The binder covers a surface made of an exposed, aromatic-rich strand, the helices on either side of it, and neighboring loops bearing charged and polar side chains. The target is a DUF4180 domain-containing protein from Aquimarina, and the binder is an antibody Fv. Every structure and binding effect here is a computer prediction, not a measurement.

Target sequence: MSEKFDKFYELEFYDTFVVVTVYKDVLLTLEKASKIREEIKLHFKSQDFLMITYRKFQHEVVKEVFQQGLPQNMKGLAIVSEEKTERDIALQQQKLFDKSFAFFSTLEEAKSWAEGYF

Starting binder: VH: EVQLQQSGPELVKPGASVKMSCKASGYIFTGHDMHWVKQKPGQGLEWIGYIIPNSGRTKYNEKFKGKATLTSDKSSSTAYMELSSLASEDSAVYYCARVGRSMAFAYWGQGTLVTVSA VL: NIMMTQSPSSLAVSAGEKVTMSCKSSQSLLGSGDYGQFLAWYQQKPGQSPKLLIYWASIRESGVPDRFTGSGSGTDFTLTISSVQAEDLAVYYCHQARGPQTFGGGTKLEIK

Computed backbone of the complex, before any changes:
Amino acid sequence: MSEKFDKFYELEFYDTFVVVTVYKDVLLTLEKASKIREEIKLHFKSQDFLMITYRKFQHEVVKEVFQQGLPQNMKGLAIVSEEKTERDIALQQQKLFDKSFAFFSTLEEAKSWAEGYF
Amino acid sequence: EVQLQQSGPELVKPGASVKMSCKASGYIFTGHDMHWVKQKPGQGLEWIGYIIPNSGRTKYNEKFKGKATLTSDKSSSTAYMELSSLASEDSAVYYCARVGRSMAFAYWGQGTLVTVSA
Amino acid sequence: NIMMTQSPSSLAVSAGEKVTMSCKSSQSLLGSGDYGQFLAWYQQKPGQSPKLLIYWASIRESGVPDRFTGSGSGTDFTLTISSVQAEDLAVYYCHQARGPQTFGGGTKLEIK
């Protein structure tokens, strides 16, 4: 209950995908990622979906987040950032992730990809 | 270790139908799409479509709509492709394939040879 | 659909030589700010299934020897084999996954 007051992320739900934005200076641990994933699971239940992570703010993600606790019906991941350094980081992170993985410089490109996936 | 084991070769007459299988092991079958690819003898590769085993949703290359039908069985971790109204141009090796860490096909079955002869 | 054009269609070289082959897409595979994330290369030896060599245009799949190098961007992509070995006898295919999947026509490599 009190953890809802200290929310560290935003979700925008669409028919077949969700856009996740994590706030500035958050260290996204497996525990924090699990809280985000619980809300996403309640929305999609058993429906297949894609996750778009919009890296609007600087934050860190521990490598275990890409390897453990992924929702069964999450079919792929897109990372969105205009920053070249975030693209280089995403390239290293895709090596950890065992599903479809993409990087986009704009949210519009990522949404277009997600809408055409299904 | 991910393995895709396909059913054996088929010799069929024009106008008949054939159904082939792709049994998956070494991963969670409902967590990944299954793709199908055609290769005529001595020729290149053509993408047929995919199935999402979790939901049964399919997507087809327009060229193969009405020719190919993709299904799957979660309980046996097996994907199927049925080809209808066979003609000589349908003689080919048919592969099942799964994407890996990217949108590239990291895993391939051994292929099913279909020969259509009068 | 995005057309993929490979060249040359075939070539023959001696073991130890450097080989370069081209793949061109009819549309850019790299949207604004993207890597070559939609471009892959496969090797298909006689009688075998295709084997993934390169994904994201330039990243080698696990177990692929470092003599295989992918490069390029936009519409122009290259696979290079720095010192060809006898076991590299194969047809090489490029593949795009930005739109409905398509493959190039292949480049057949023969060893003299």
């Amino acid at each position: 209950m009190s953890e809802k007051f200290d929310k560290f992320y935003e979700l925008e739900f669409y028919d077949t995908f969700v856009v996740v934005t994590v706030y500035k200076d958050v260290l996204l641990t497996l525990e924090k990622a699990s809280k985000i994933r619980e809300e996403i699971k309640l929305h999609f239940k058993s429906q297949d979906f894609l996750m778009i992570t919009y890296r609007k703010f600087q934050h860190e993600v521990v490598k275990e987040v890409f390897q453990q606790g992924l929702p069964q019906n999450m079919k792929g991941l897109a990372i969105v950032s205009e920053e070249k350094t975030e693209r280089d980081i995403a390239l290293q992170q895709q090596k950890l992730f065992d599903k479809s993985f993409a990087f986009f410089s704009t949210l519009e490109e990522a949404k277009s990809w997600a809408e055409g996936y299904f | 270790e991910v393995q895709l084991q396909q059913s054996g070769p088929e010799l069929v007459k024009p106008g008949a139908s054939v159904k082939m299988s792709c049994k998956a092991s070494g991963y969670i079958f409902t967590g990944h799409d299954m793709h199908w690819v055609k290769q005529k003898p001595g020729q290149g590769l053509e993408w047929i479509g995919y199935i999402i085993p979790n939901s049964g949703r399919t997507k087809y290359n327009e060229k193969f709509k009405g020719k190919a039908t993709l299904t799957s069985d979660k309980s046996s971790s097996t994907a199927y492709m049925e080809l209808s109204s066979l003609a000589s141009e349908d003689s080919a090796v048919y592969y099942c394939a799964r994407v890996g860490r990217s949108m590239a096909f990291a895993y391939w079955g051994q292929g099913t040879l279909v020969t259509v002869s009068a | 659909n995005i057309m993929m054009t490979q060249s040359p269609s075939s070539l023959a070289v001696s073991a130890g030589e450097k080989v370069t082959m081209s793949c061109k897409s009819s549309q850019s595979l790299l949207g604004s700010g993207d890597y070559g994330q939609f471009l892959a290369w496969y090797q298909q030896k006689p009688g075998q299934s295709p084997k993934l060599l390169i994904y994201w245009a330039s990243i080698r799949e696990s177990g692929v020897p470092d003599r295989f190098t992918g490069s390029g961007s936009g519409t122009d992509f290259t696979l290079t084999i720095s010192s060809v070995q006898a076991e590299d006898l194969a047809v090489y295919y490029c593949h795009q996954a930005r739109g409905p999947q398509t493959f190039g026509g292949g480049t057949k490599l023969e060893i003299k």

Binder residues are marked HC (heavy chain) or LC (light chain) and numbered sequentially along each chain. Each mutant is compared with the parent sequence, the best design up to that point.

When HC G31E/I52S is introduced, the predicted complex is tighter, and this mutant becomes the parent sequence. In CDR-H2, isoleucine lay against target D48, K75 and F118, whereas serine hydrogen-bonds to D48 and K75. The CDR-H1 glutamate rests on target Q72, which glycine only grazed. HC D33 also trades a hydrogen bond to target Y117 for a salt bridge with K75, despite nearing the like-charged D48. Polar groups plausibly suit this charged patch, though the mutations share the credit.

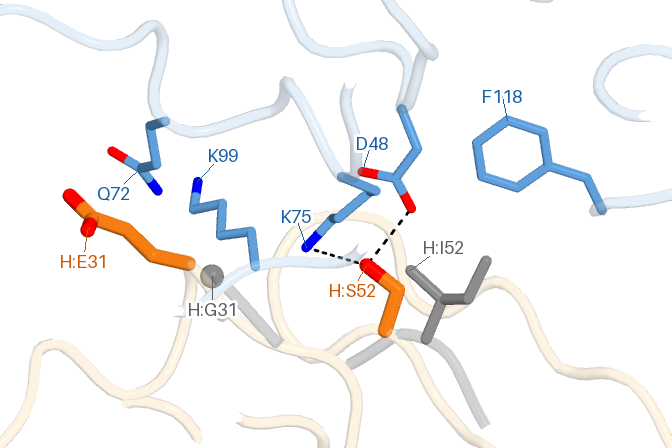
HC I52S/G31E near target D48, Q72 and K75, with old side chains gray, new ones orange and target residues blue. In every panel, a dashed line is a polar contact in that particular model; some don't hold up in repeat predictions, and the text doesn't count them.

Given HC G100P/LC F38G, the mutant is expected to fall far short of the parent sequence, and it cannot be placed reliably on the target. LC F38 had nestled against target F104 and W113, while HC G100 only skimmed F97, D98 and K99. Removing the aromatic ring or stiffening CDR-H3 with proline could each be responsible.

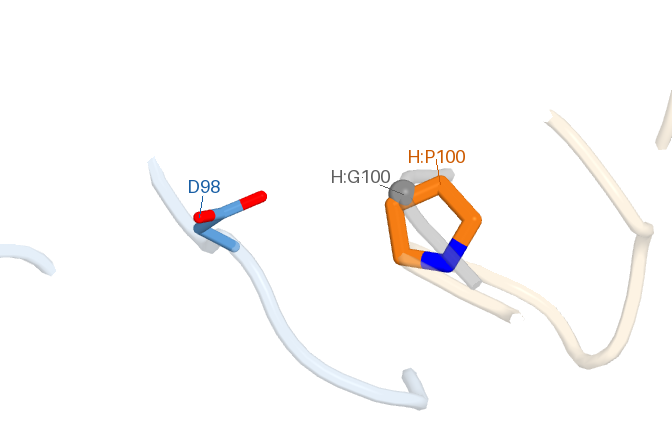
HC G100P beside target D98.

Modeling suggests that with HC T30V/LC S32G the binder gains affinity, so both mutations are kept. The backbone hydrogen bonds at these positions, to target K75 and E109 respectively, survive, though the serine's side-chain bond to E109 goes. Nearby, LC D34 gains a salt bridge with target R87. Glycine may let CDR-L1 settle differently, but the direct contacts do not explain the gain.

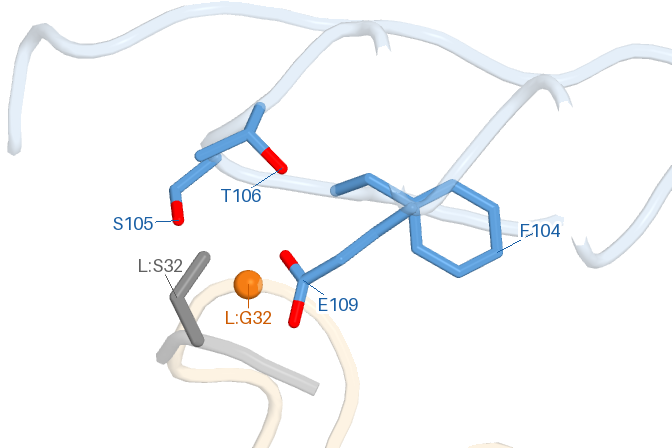
LC S32G near target F104, S105, T106 and E109.

The binder bearing HC V30T/S52A is predicted to hold the target less well than the parent sequence. Alanine lacks the hydroxyl that bonded to target D48 and K75, a likely cost. Position 30 also loses its backbone bond to K75, although threonine made that bond in earlier designs.

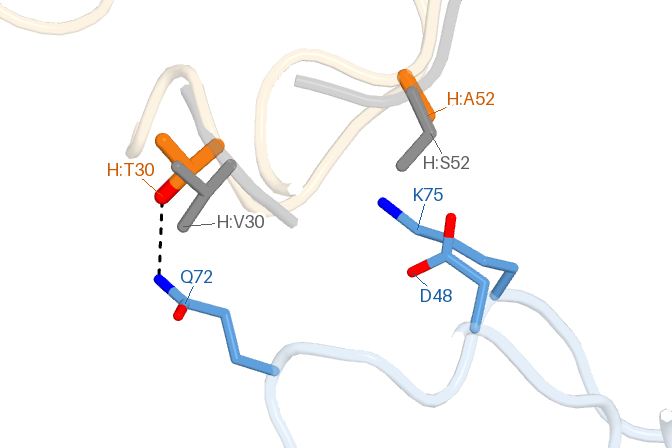
HC V30T/S52A with target D48, Q72 and K75.

Computationally, HC N54D/LC Q37E binds far less favorably than the parent sequence, with no dependable docking arrangement. HC N54 had hydrogen-bonded to target D48 and the S46 backbone, and LC Q37 to the target F103 backbone. Both mutations replace an amide with a carboxylate, which cannot donate hydrogen bonds. Aspartate may also repel D48.

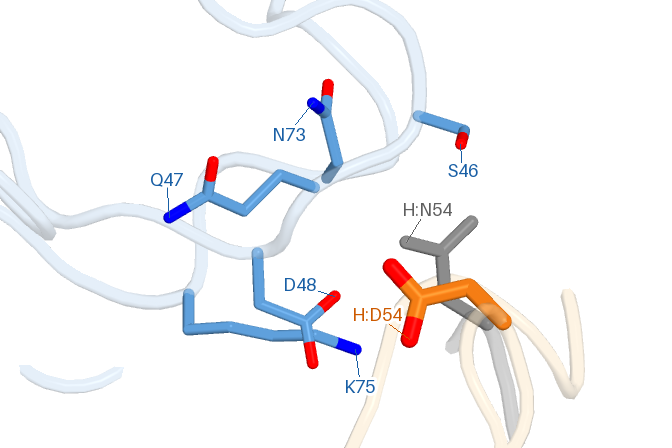
HC N54D, laid onto the parent sequence's pose, near target S46, D48 and K75.

With HC V30T/R101F, the modeled complex is much weaker. Position 30 again loses its bond to target K75. In CDR-H3, arginine had loosely bordered the target stretch from Q94 to F101, while phenylalanine leans on Q94 and pairs backbones with F101. Those new contacts may not repay the loss of a positive charge near target D98.

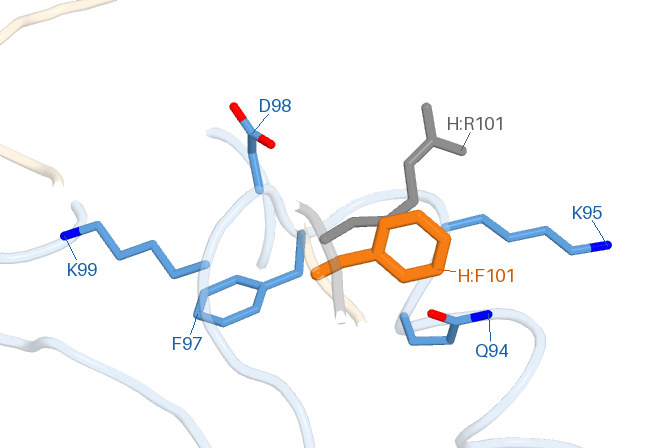
HC R101F among target Q94, K95, F97, D98 and K99.

HC R57L/R101Y is expected to bind far more weakly than the parent sequence. Leucine keeps the contact that HC R57 made with target F118, and tyrosine settles against target K95 and D98, so lost packing is no obvious explanation. Both mutations remove a positive charge near an acidic target residue, D48 or D98, which may matter more.

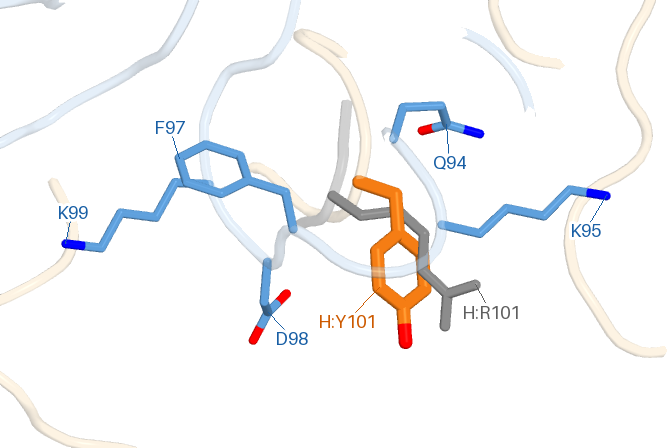
HC R101Y near target Q94, K95 and D98.

In the model, HC H32F/LC Q37K loses much of the parent sequence's affinity. Phenylalanine sits against target D98 and K99 as histidine did, but the salt bridge from HC R98 to target D98 disappears. Lysine gives up the glutamine's contact with target A102 and its bond to the F103 backbone. Either disruption could contribute.

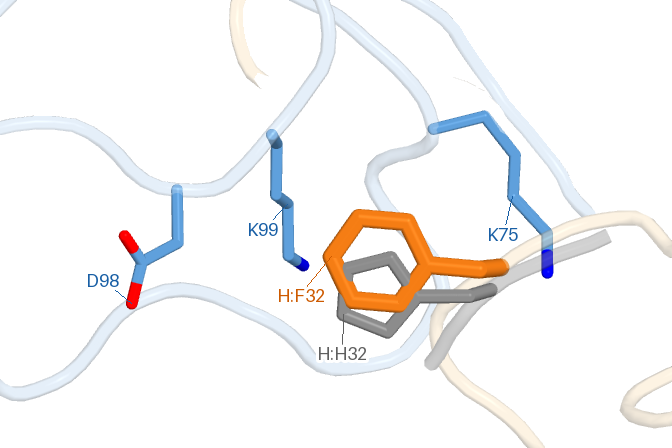
HC H32F beside target K75, D98 and K99.

HC R57T/LC G33L is predicted to adhere less well than the parent sequence. The CDR-L1 leucine adds contacts with target K84, R87 and F103, where glycine hardly reached R87. Threonine, however, leaves target F118, and shortening and neutralizing HC R57 may outweigh whatever the leucine offers.

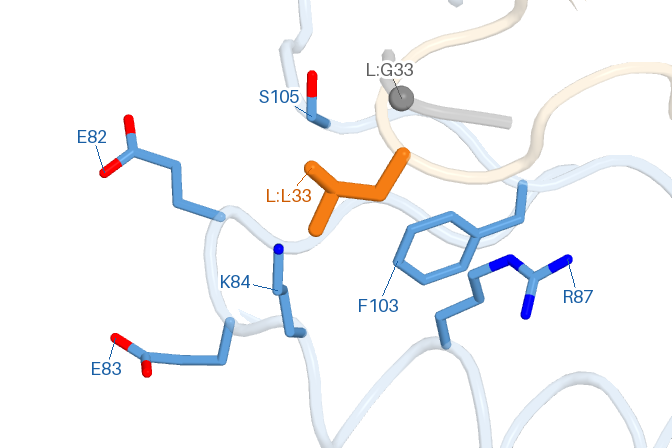
LC G33L near target K84, R87 and F103.

By computation, HC Y107S/LC Y55T compares unfavorably with the parent sequence. The CDR-H3 tyrosine only brushed target D98, the LC framework tyrosine only brushed target Q94, and neither replacement keeps a steady contact. Such small changes explain little, but the rings may support the binder's own loops.

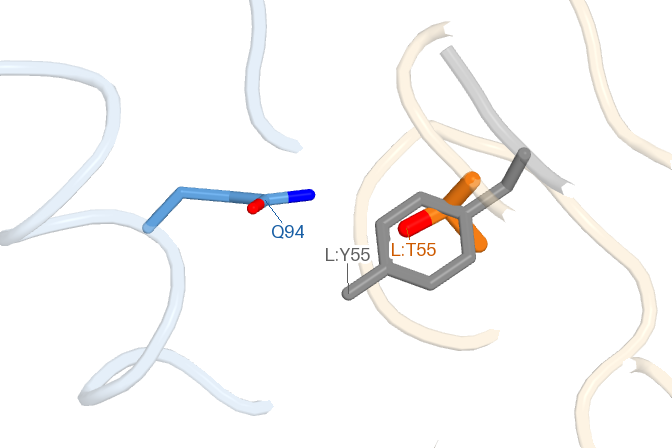
LC Y55T near target Q94.

When HC S52F/LC Y35I is introduced, the predicted complex is much weaker. Phenylalanine presses against target D48, N73 and K75 without the serine's hydrogen bonds. The bonds from HC V30 to K75 and HC N54 to target S46 also vanish, suggesting crowding. The LC isoleucine keeps the tyrosine's contact with target R87 and adds F103, so the contacts point more toward position 52.

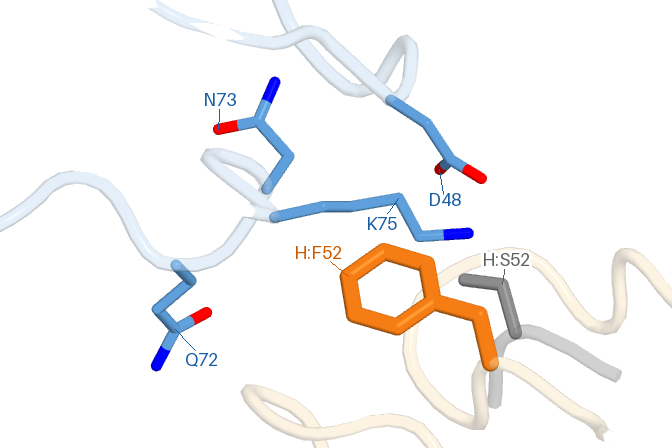
HC S52F among target D48, Q72, N73 and K75.

Given HC R57I/LC Y55S, the mutant is expected to trail the parent sequence by a wide margin, and its position on the target is uncertain. It gives up the arginine that lay on target F118 and the tyrosine bordering target Q94. Both positions have figured in earlier setbacks, but never alone.

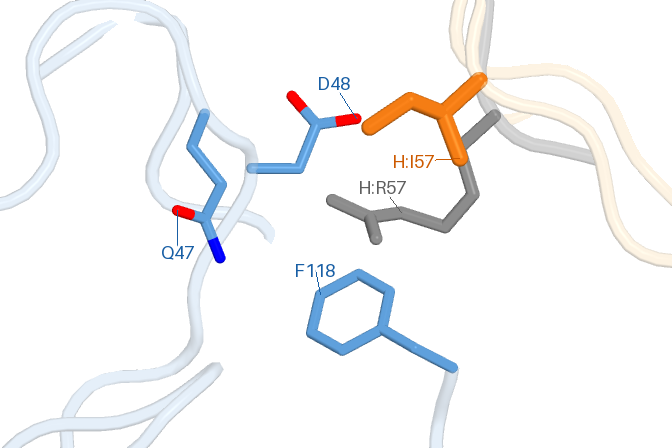
HC R57I near target Q47, D48 and F118.

Modeling suggests that HC I28N/R101K retains about the same affinity, and the parent sequence stays. Position 28 grazes target Q72 with either side chain, and lysine lightly touches target Q94 and K95. Unlike the aromatic replacements, lysine preserves the charge at HC position 101, which may be why it is tolerated.

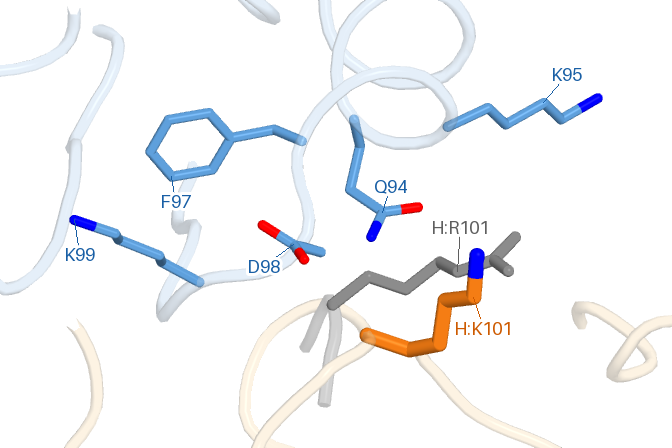
HC R101K near target Q94, K95 and D98.

The binder bearing LC D34P/Q101P is predicted to grip the target better than the parent sequence, and it is carried forward. Proline 34 exchanges a salt bridge with target R87 for a backbone hydrogen bond to it, and tucks against target A90, L91, F101 and F103. LC G32 and HC R101 gain backbone pairing with target F103 and F101 respectively, while LC Q37 lets go of the strand. Filling this hydrophobic patch probably helps, although LC P101, which makes no steady contact from CDR-L3, could act indirectly.

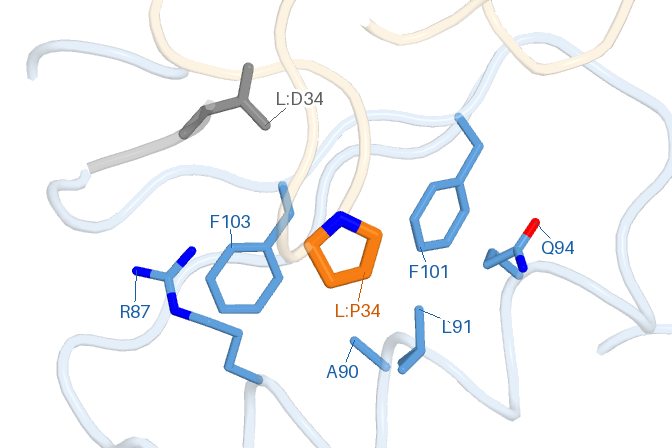
LC D34P, with the old binder laid onto the new pose, near target R87, A90, L91, F101 and F103.

The best design overall carries HC T30V/G31E/I52S and LC S32G/D34P/Q101P. Its modeled interface is confident, and its predicted binding is far better than the starting binder's.

Final binder: VH: EVQLQQSGPELVKPGASVKMSCKASGYIFVEHDMHWVKQKPGQGLEWIGYISPNSGRTKYNEKFKGKATLTSDKSSSTAYMELSSLASEDSAVYYCARVGRSMAFAYWGQGTLVTVSA VL: NIMMTQSPSSLAVSAGEKVTMSCKSSQSLLGGGPYGQFLAWYQQKPGQSPKLLIYWASIRESGVPDRFTGSGSGTDFTLTISSVQAEDLAVYYCHQARGPPTFGGGTKLEIK

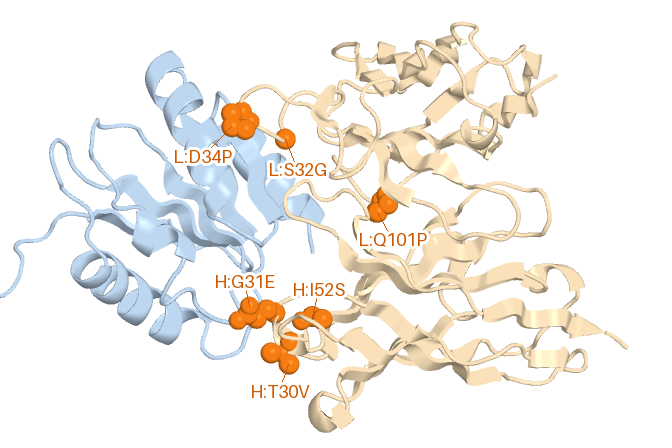
The final complex, target pale blue and binder pale orange, with side chains that differ from the start as orange spheres.

Because the mutations came in pairs, single-position preferences remain inferences. Around target D48 and K75, the predictions favor compact hydrogen-bonding side chains, HC S52, N54 and S55, with HC D33 supplying a salt bridge. Across the helix and strand, they favor LC P34 against target L91, F101 and F103, backbone bonds from LC G32 and HC R101, and aromatic LC Y35, F38 and W56. They also favor HC R57 over target F118 and a positive charge at HC 101.

They disfavor bulk or a missing hydroxyl at HC 52, an acid at HC 54, aromatics at HC 101, charges at LC 37, and trimming LC F38 or Y55. On this surface, extra contacts alone do not ensure better predicted binding.